# An antibody Fv against an integron gene cassette protein

The binder covers the C-terminal helix of an integron gene cassette protein, along with parts of the neighbouring strands.

Target: MANMQAKVELVTRIRNVLREGGLVEMVVWRLPQPVPPSPHAFKYRLAYVVDGERVVGFDNERGKGDHKHVGALECPYQFVDVDRLIDDFQIEVETWNNAH

Starting Fv: VH: QVQLVQSGAEVKKPGASVKVSCKASGYTIEKYFINWMRQAPGQGLEWMGWIFGYYGKKKYADKFQGRVTFTLDTSISTAYMELSRLRSDDTAVYYCARNHVRSPTAFAYWGQGTLVTVSS VL: DVVMTQSPLSLPVTLGQPASISCRSSQSVEDILGNFYLHWYLQKPGQSPQLLIYKASKRDSGVPDRFSGSGSGTDFTLKISRVEAEDVGVYYCMQGAQTPPTFGQGTKLEIK

Predicted complex (target, then binder):
């Protein structure tokens, strides 16, 4: 029999300088099965770092479920799919850049 | 359901100040940008700046720096624009607008406009 | 400041016929991630402006599908596939890529 095993699969990895002092990092993996408390099978870390400080973050790591960081504030995030996740993150980055 | 309702028309003399209000309903006012524009009679649109309660920040267009002040009173969901040292070429309809949920720079909801007439 | 140039400035159209409005920016309105900060508004007679298209091609909620936007970089087009009487007014493009945001001069659409 072919030895087919479920694996963690890299969906995206992006690291871009967006403006002077601003760095976008996006990493998304597909997992073979959900890791609670997230009900879906994706693991992600999306970050916008300005002058060494994360000003926008979306992640579901470390057992906290889907959440986002805007400055010092942390709140729940409603995950829909990866495309929406990336779009929502980009909107928060655009909002930060428009205000600063 | 989102609505922006502005204060009524004003007639002012040169040198006076005017304060236009913009009352928001249907959302939490500090979560979105409130942009201010004006439109002189028969003319196009001119951006004056914005206020954004979420980050506690404001931006004024260079042309109005030193003459315009934006404030926000979140307890009554109202934004204000005050323009001082009025002159006849400040005669215009003044608009407040909230940005689109999917774009911080697209103006999705507009107030009805406030005519400010400056005459001697 | 980014200069936005619309063409034509006056657009008489027969009911039911297509219309096309051009908007050109003096600088790119595209960011490195491919977002287009180009938006279209309609100001009907006696009314406030209303958003039609955001980010060059995305229709705002409630905007009829006869309106479409296209373009990239510095050249953008708003199209109306079949002009209706309610489409009369002044159309503005606007860029949000650089502060200050700037509007085109407007295109007045009229039924001839």

HC and LC mark the binder's heavy and light chains, each numbered sequentially; unprefixed residues are the target's. All structures and binding changes are computed predictions, not measurements. Each variant is made from, and compared with, the baseline, the best design so far.

## The helix and its tip

Q: HC Trp50 rests against Ala99, and HC Thr105 grazes Asn98. If I introduce HC Trp50Phe and HC Thr105Tyr, does binding go down?

A: Yes, predicted binding drops. Both new rings sit against Asn98, and LC Asn35 loses its hydrogen bond to Glu94, which may contribute.

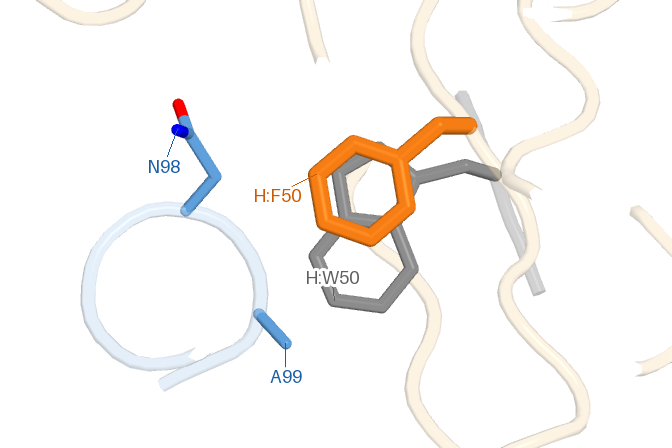
HC Trp50Phe near Asn98 and Ala99, with the old side chain gray, the new orange and target residues blue. Only one of the repeated predictions is pictured each time, with dashes for its possible hydrogen bonds; the discussion ignores those that don't recur across predictions.

Q: HC Lys57 touches Ala99 and His100, HC Pro104 touches Glu94 and Thr95, and LC Lys55 salt-bridges Glu94. Do HC Lys57Thr, HC Pro104Gln and LC Lys55Asn help or hurt?

A: They are predicted to hurt badly. No reliable pose emerges, though losing a salt bridge and a loop-stiffening proline could be costly.

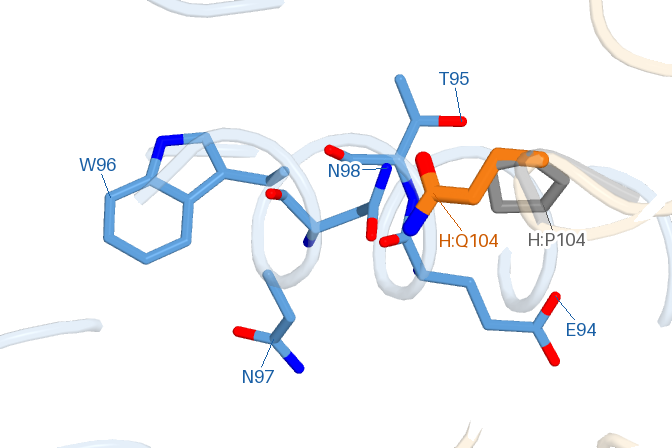
HC Pro104Gln overlaid on the baseline pose, beside Glu94 through Asn98.

Q: HC Phe33, HC Phe52 and HC Tyr55 cluster around Thr95 and Ala99. Would HC Phe33Pro, HC Phe52Leu and HC Tyr55Gly make the binder better?

A: Probably not; it looks far worse. The binder cannot be placed with confidence, perhaps because the rings cradling the helix tip are gone.

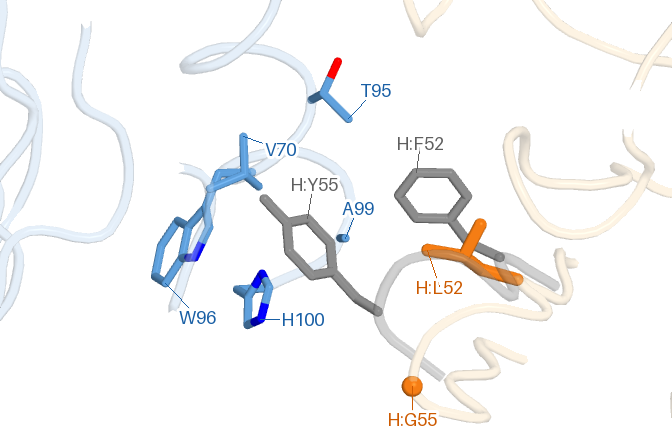
HC Tyr55Gly and HC Phe52Leu overlaid on the baseline pose, near Thr95, Trp96 and Ala99.

Q: HC Phe33 touches Thr95, Asn98 and Ala99, while LC Asn35 hydrogen-bonds Glu94. If I introduce HC Phe33Tyr and LC Asn35Ile, does binding go down?

A: No, predicted binding holds steady, and the baseline stays. Tyrosine hydrogen-bonds Asn98 and the backbone of Thr95 and Ala99, while isoleucine merely leans on Glu94. Gain and loss may cancel.

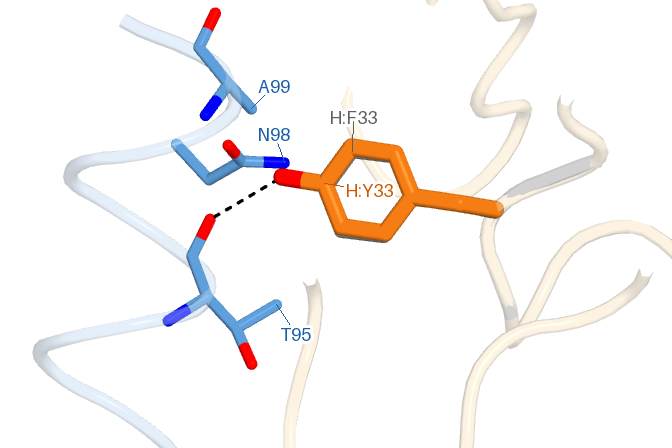
HC Phe33Tyr beside Thr95, Asn98 and Ala99.

Q: HC Tyr55 nestles among Val70, Thr95, Trp96, Ala99 and His100; LC Tyr37 touches Glu94. Do HC Tyr55Ser and LC Tyr37Arg help or hurt?

A: They hurt greatly in the prediction. Arginine still meets Glu94, but serine makes no lasting contact, probably being too short to replace the ring.

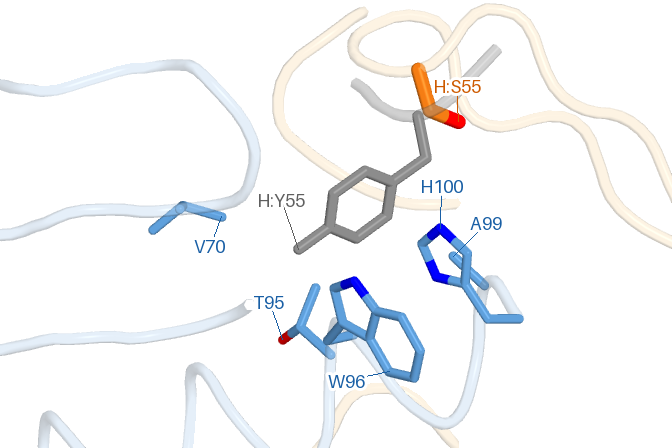
HC Tyr55Ser near Val70, Trp96 and His100.

Q: HC Phe52 touches Thr95 and Ala99, HC Tyr54 touches Val70, and HC Arg102 salt-bridges Asp87 and Asp88. Would HC Phe52Tyr, HC Tyr54Ala and HC Arg102Ser improve the binder?

A: Probably not; it looks worse. The new tyrosine keeps the old contacts, but alanine loses Val70 and serine only brushes Ile91 and Glu94. The missing salt bridges are a likely cost.

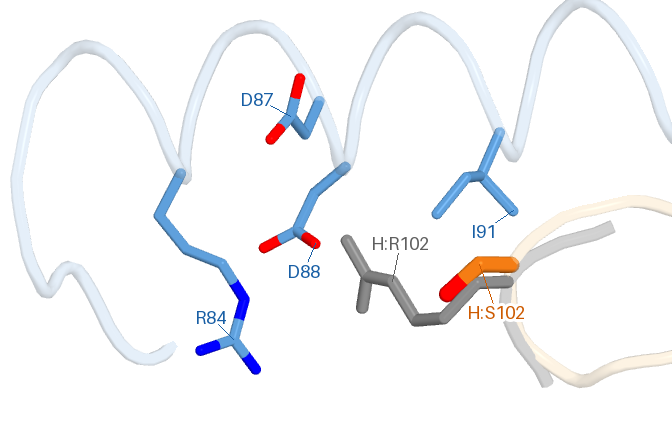
HC Arg102Ser near Arg84, Asp87, Asp88 and Ile91.

Q: HC Phe33 and HC Tyr55 both press on Thr95 and Ala99. With HC Phe33His and HC Tyr55Thr, does binding go down?

A: Yes, predicted binding drops sharply. The pose is too uncertain to read; smaller, more polar side chains may support the helix tip poorly.

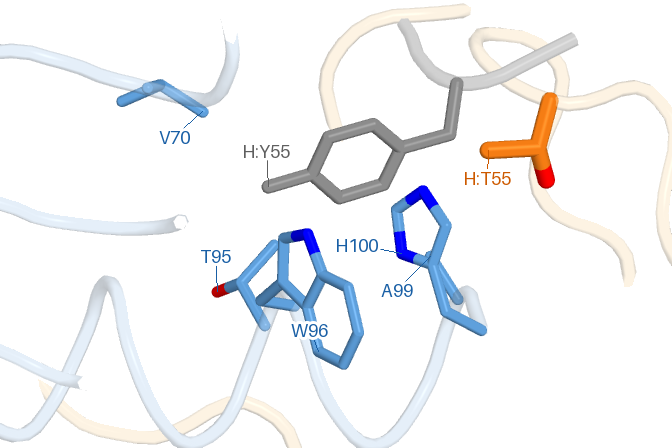
HC Tyr55Thr near Thr95, Trp96 and Ala99.

## The helix flank and adjoining strands

Q: LC Asp31 lies near the like-charged Glu94, and LC Pro101 has no stable contact. Do LC Asp31Asn and LC Pro101Phe help or hurt?

A: They are predicted to help, and both enter the baseline. Asparagine hydrogen-bonds Glu94, plausibly turning repulsion into attraction. Phenylalanine only grazes Asn98, though it may contribute.

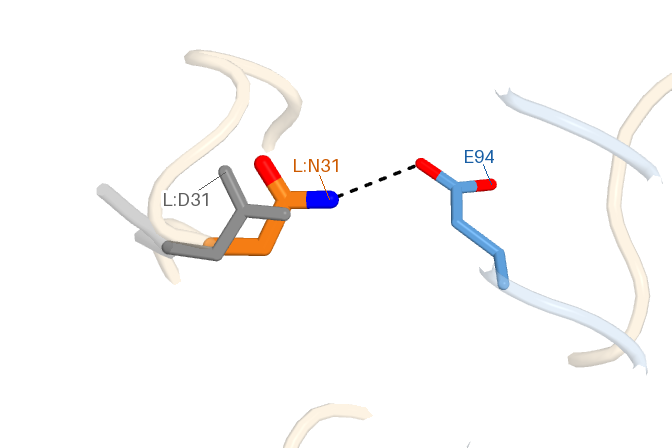
LC Asp31Asn beside Glu94.

Q: HC Glu30 has no stable contact, and LC Tyr37 lies against Glu94. Would HC Glu30Thr and LC Tyr37Arg make the binder better?

A: Probably not; it looks worse. Threonine adds no contact, arginine just skims Glu94 and Asn98, and HC Tyr54 loses a hydrogen bond to the Val70 backbone. Arginine may be badly placed to pair with the nearby acid.

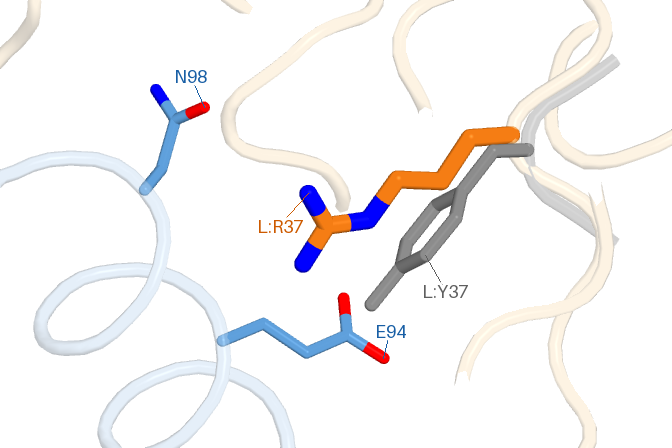
LC Tyr37Arg near Glu94 and Asn98.

Q: LC Leu33 touches Leu18 and Gln90, while LC Thr99 makes no lasting contact. If I introduce LC Leu33Phe and LC Thr99His, does binding go down?

A: No, predicted binding goes up, and both join the baseline. Phenylalanine spreads over Val24, Gln90, Val93 and Glu94; histidine lies against Asn98 and hydrogen-bonds it. Broader packing, the new bond or both could be responsible.

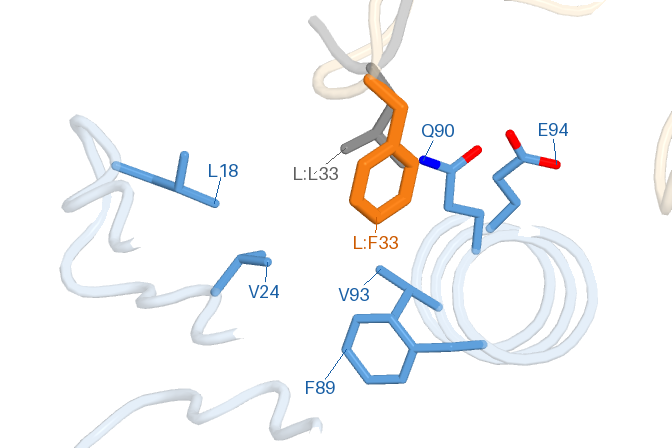
LC Leu33Phe among Leu18, Val24, Gln90 and Val93.

Q: HC Ile34 has no stable contact, and HC Tyr54 rests on Val70. Do HC Ile34Met and HC Tyr54Leu help or hurt?

A: Neither, by prediction, so the baseline stays. Methionine gains no contact and leucine only brushes Val70 and Leu73, suggesting that this ring adds little.

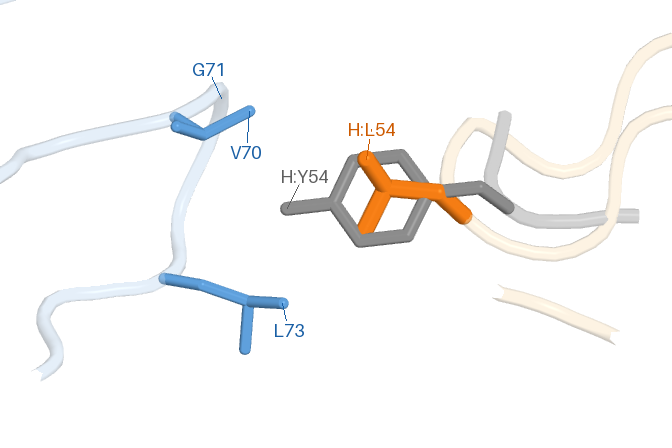
HC Tyr54Leu near Val70, Gly71 and Leu73.

Q: HC Tyr54 touches Val70, and LC His99 hydrogen-bonds Asn98. Would HC Tyr54Pro and LC His99Lys improve the binder?

A: Probably not; it looks unchanged, and neither is kept. Proline loses Val70, while lysine bonds to the side chain and backbone of Asn98, apparently standing in for histidine.

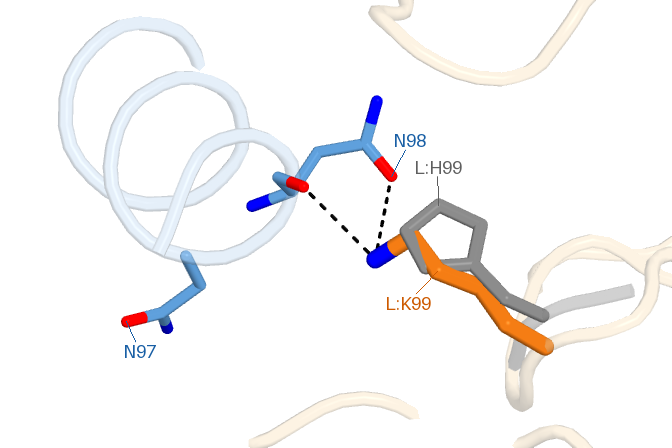
LC His99Lys beside Asn97 and Asn98.

Q: HC Gly56 makes no lasting contact, LC Asn35 now hydrogen-bonds Gln90, and LC Tyr37 touches Glu94. With HC Gly56Asp, LC Asn35Lys and LC Tyr37Leu, does binding go down?

A: No, predicted binding rises, and all three enter the baseline. Lysine keeps the Gln90 bond, while aspartate and leucine have no stable target partners. These contacts do not explain the gain.

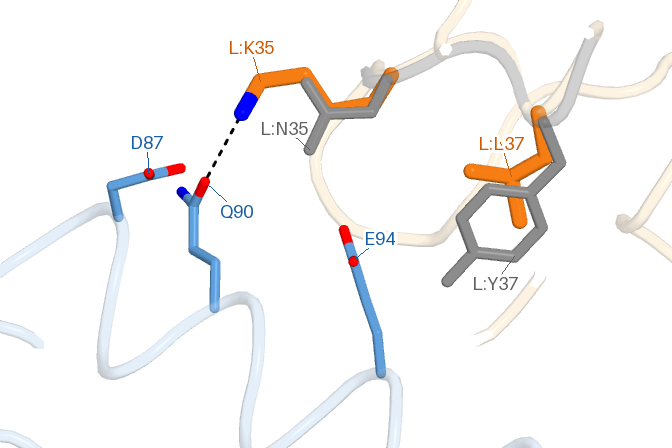
LC Asn35Lys and LC Tyr37Leu near Asp87, Gln90 and Glu94.

## From the acidic patch to the helix tip

Q: HC Arg102 pairs with Asp87 and Asp88, and LC Asn31 hydrogen-bonds Glu94. Do HC Arg102Ser and LC Asn31Tyr help or hurt?

A: They are expected to hurt severely. Serine gives up the salt bridges. Tyrosine bonds to Asn97 and the Glu94 backbone, but LC Phe33 slips off Val93 and Glu94. Lost charge pairing and crowding may both matter.

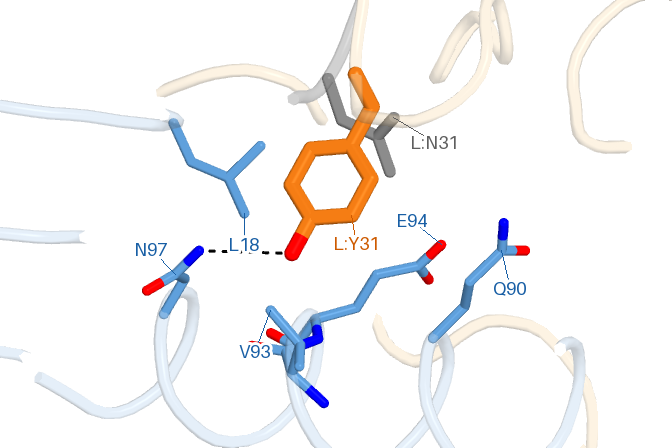
LC Asn31Tyr near Val93, Glu94 and Asn97.

Q: HC Phe33 and HC Pro104 both touch Thr95, and LC Lys55 salt-bridges Glu94. Would HC Phe33Tyr, HC Pro104Asn and LC Lys55Glu make the binder better?

A: Probably not; it looks far worse. The pose shifts, and all three new residues hydrogen-bond the helix, but glutamate forfeits the salt bridge and sits near Asp87. Repulsion and a looser loop may outweigh those bonds.

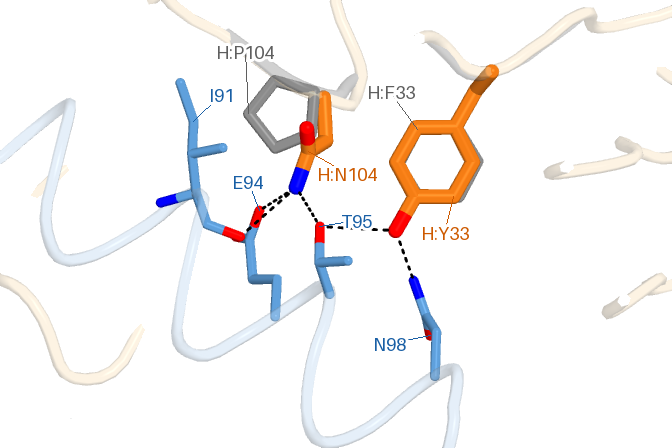
HC Pro104Asn and HC Phe33Tyr near Ile91, Glu94, Thr95 and Asn98, with the baseline overlaid on the variant's pose.

Q: HC Tyr55 spans Val70 and the helix tip, and LC Lys35 hydrogen-bonds Gln90. If I introduce HC Tyr55Leu and LC Lys35Arg, does binding go down?

A: Yes, predicted binding falls steeply. Leucine scarcely reaches Ala99, and arginine only grazes Gln90. Hydrophobicity without the ring's reach may be insufficient, though the lost bond could also count.

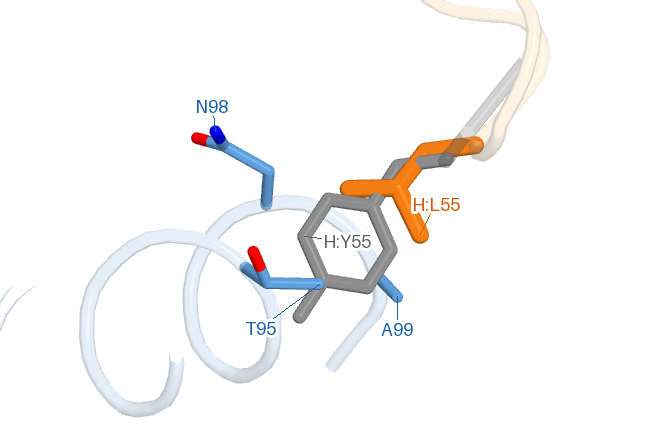
HC Tyr55Leu near Thr95, Asn98 and Ala99, with the baseline overlaid on the variant's pose.

Q: HC Phe33 touches Thr95, Asn98 and Ala99; LC Phe33 covers Val24, Gln90, Val93 and Glu94; LC Phe101 brushes Asn98. Do HC Phe33Tyr, LC Phe33Ile and LC Phe101Ile help or hurt?

A: They are predicted to hurt. Tyrosine again adds hydrogen bonds, but LC Ile33 keeps only Gln90 and Val93, LC Ile101 loses touch, and HC Phe52 and HC Tyr55 leave Ala99. Reduced packing is the likely cost.

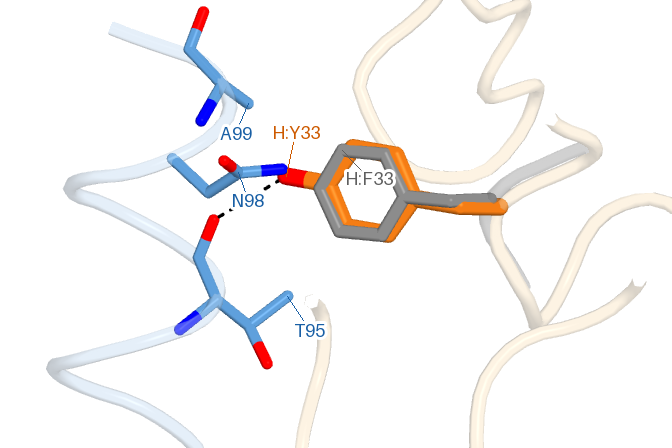
HC Phe33Tyr with Thr95, Asn98 and Ala99.

## The whole interface

The best design carries HC Gly56Asp and the LC mutations Asp31Asn, Leu33Phe, Asn35Lys, Tyr37Leu, Thr99His and Pro101Phe. It is predicted to be far better than the start, with a confidently modelled interface.

Final Fv: VH: QVQLVQSGAEVKKPGASVKVSCKASGYTIEKYFINWMRQAPGQGLEWMGWIFGYYDKKKYADKFQGRVTFTLDTSISTAYMELSRLRSDDTAVYYCARNHVRSPTAFAYWGQGTLVTVSS VL: DVVMTQSPLSLPVTLGQPASISCRSSQSVENIFGKFLLHWYLQKPGQSPQLLIYKASKRDSGVPDRFSGSGSGTDFTLKISRVEAEDVGVYYCMQGAQHPFTFGQGTKLEIK

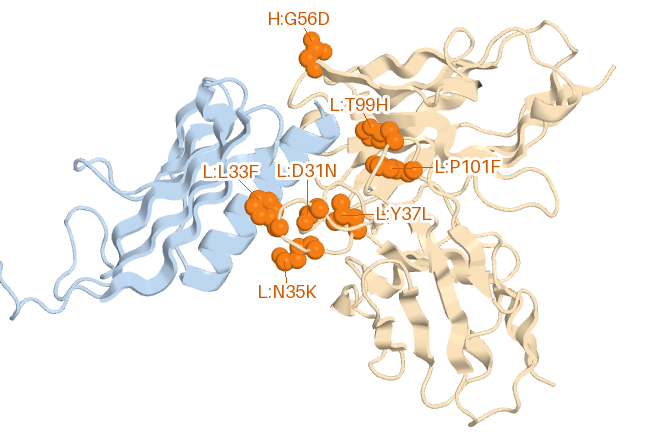
The final complex, with the target pale blue, the binder pale orange and mutated side chains as orange spheres.

The predictions favor aromatic rings around Thr95 and Ala99, from HC Phe33, HC Trp50, HC Phe52 and especially HC Tyr55, with HC Pro104 against the helix. They favor positive partners for its acids: HC Arg102 for Asp87 and Asp88, and LC Lys55 for Glu94. They also prefer a small neutral hydrogen bonder at LC position 31, a ring at LC position 33, and hydrogen-bonding side chains at LC positions 35 and 99. HC position 54 appears tolerant.

They argue against replacing HC Tyr55 with smaller residues, facing acids with acids, placing arginine at LC position 37, and trading packing for extra hydrogen bonds. Because every variant combines mutations, each single-position preference remains an inference.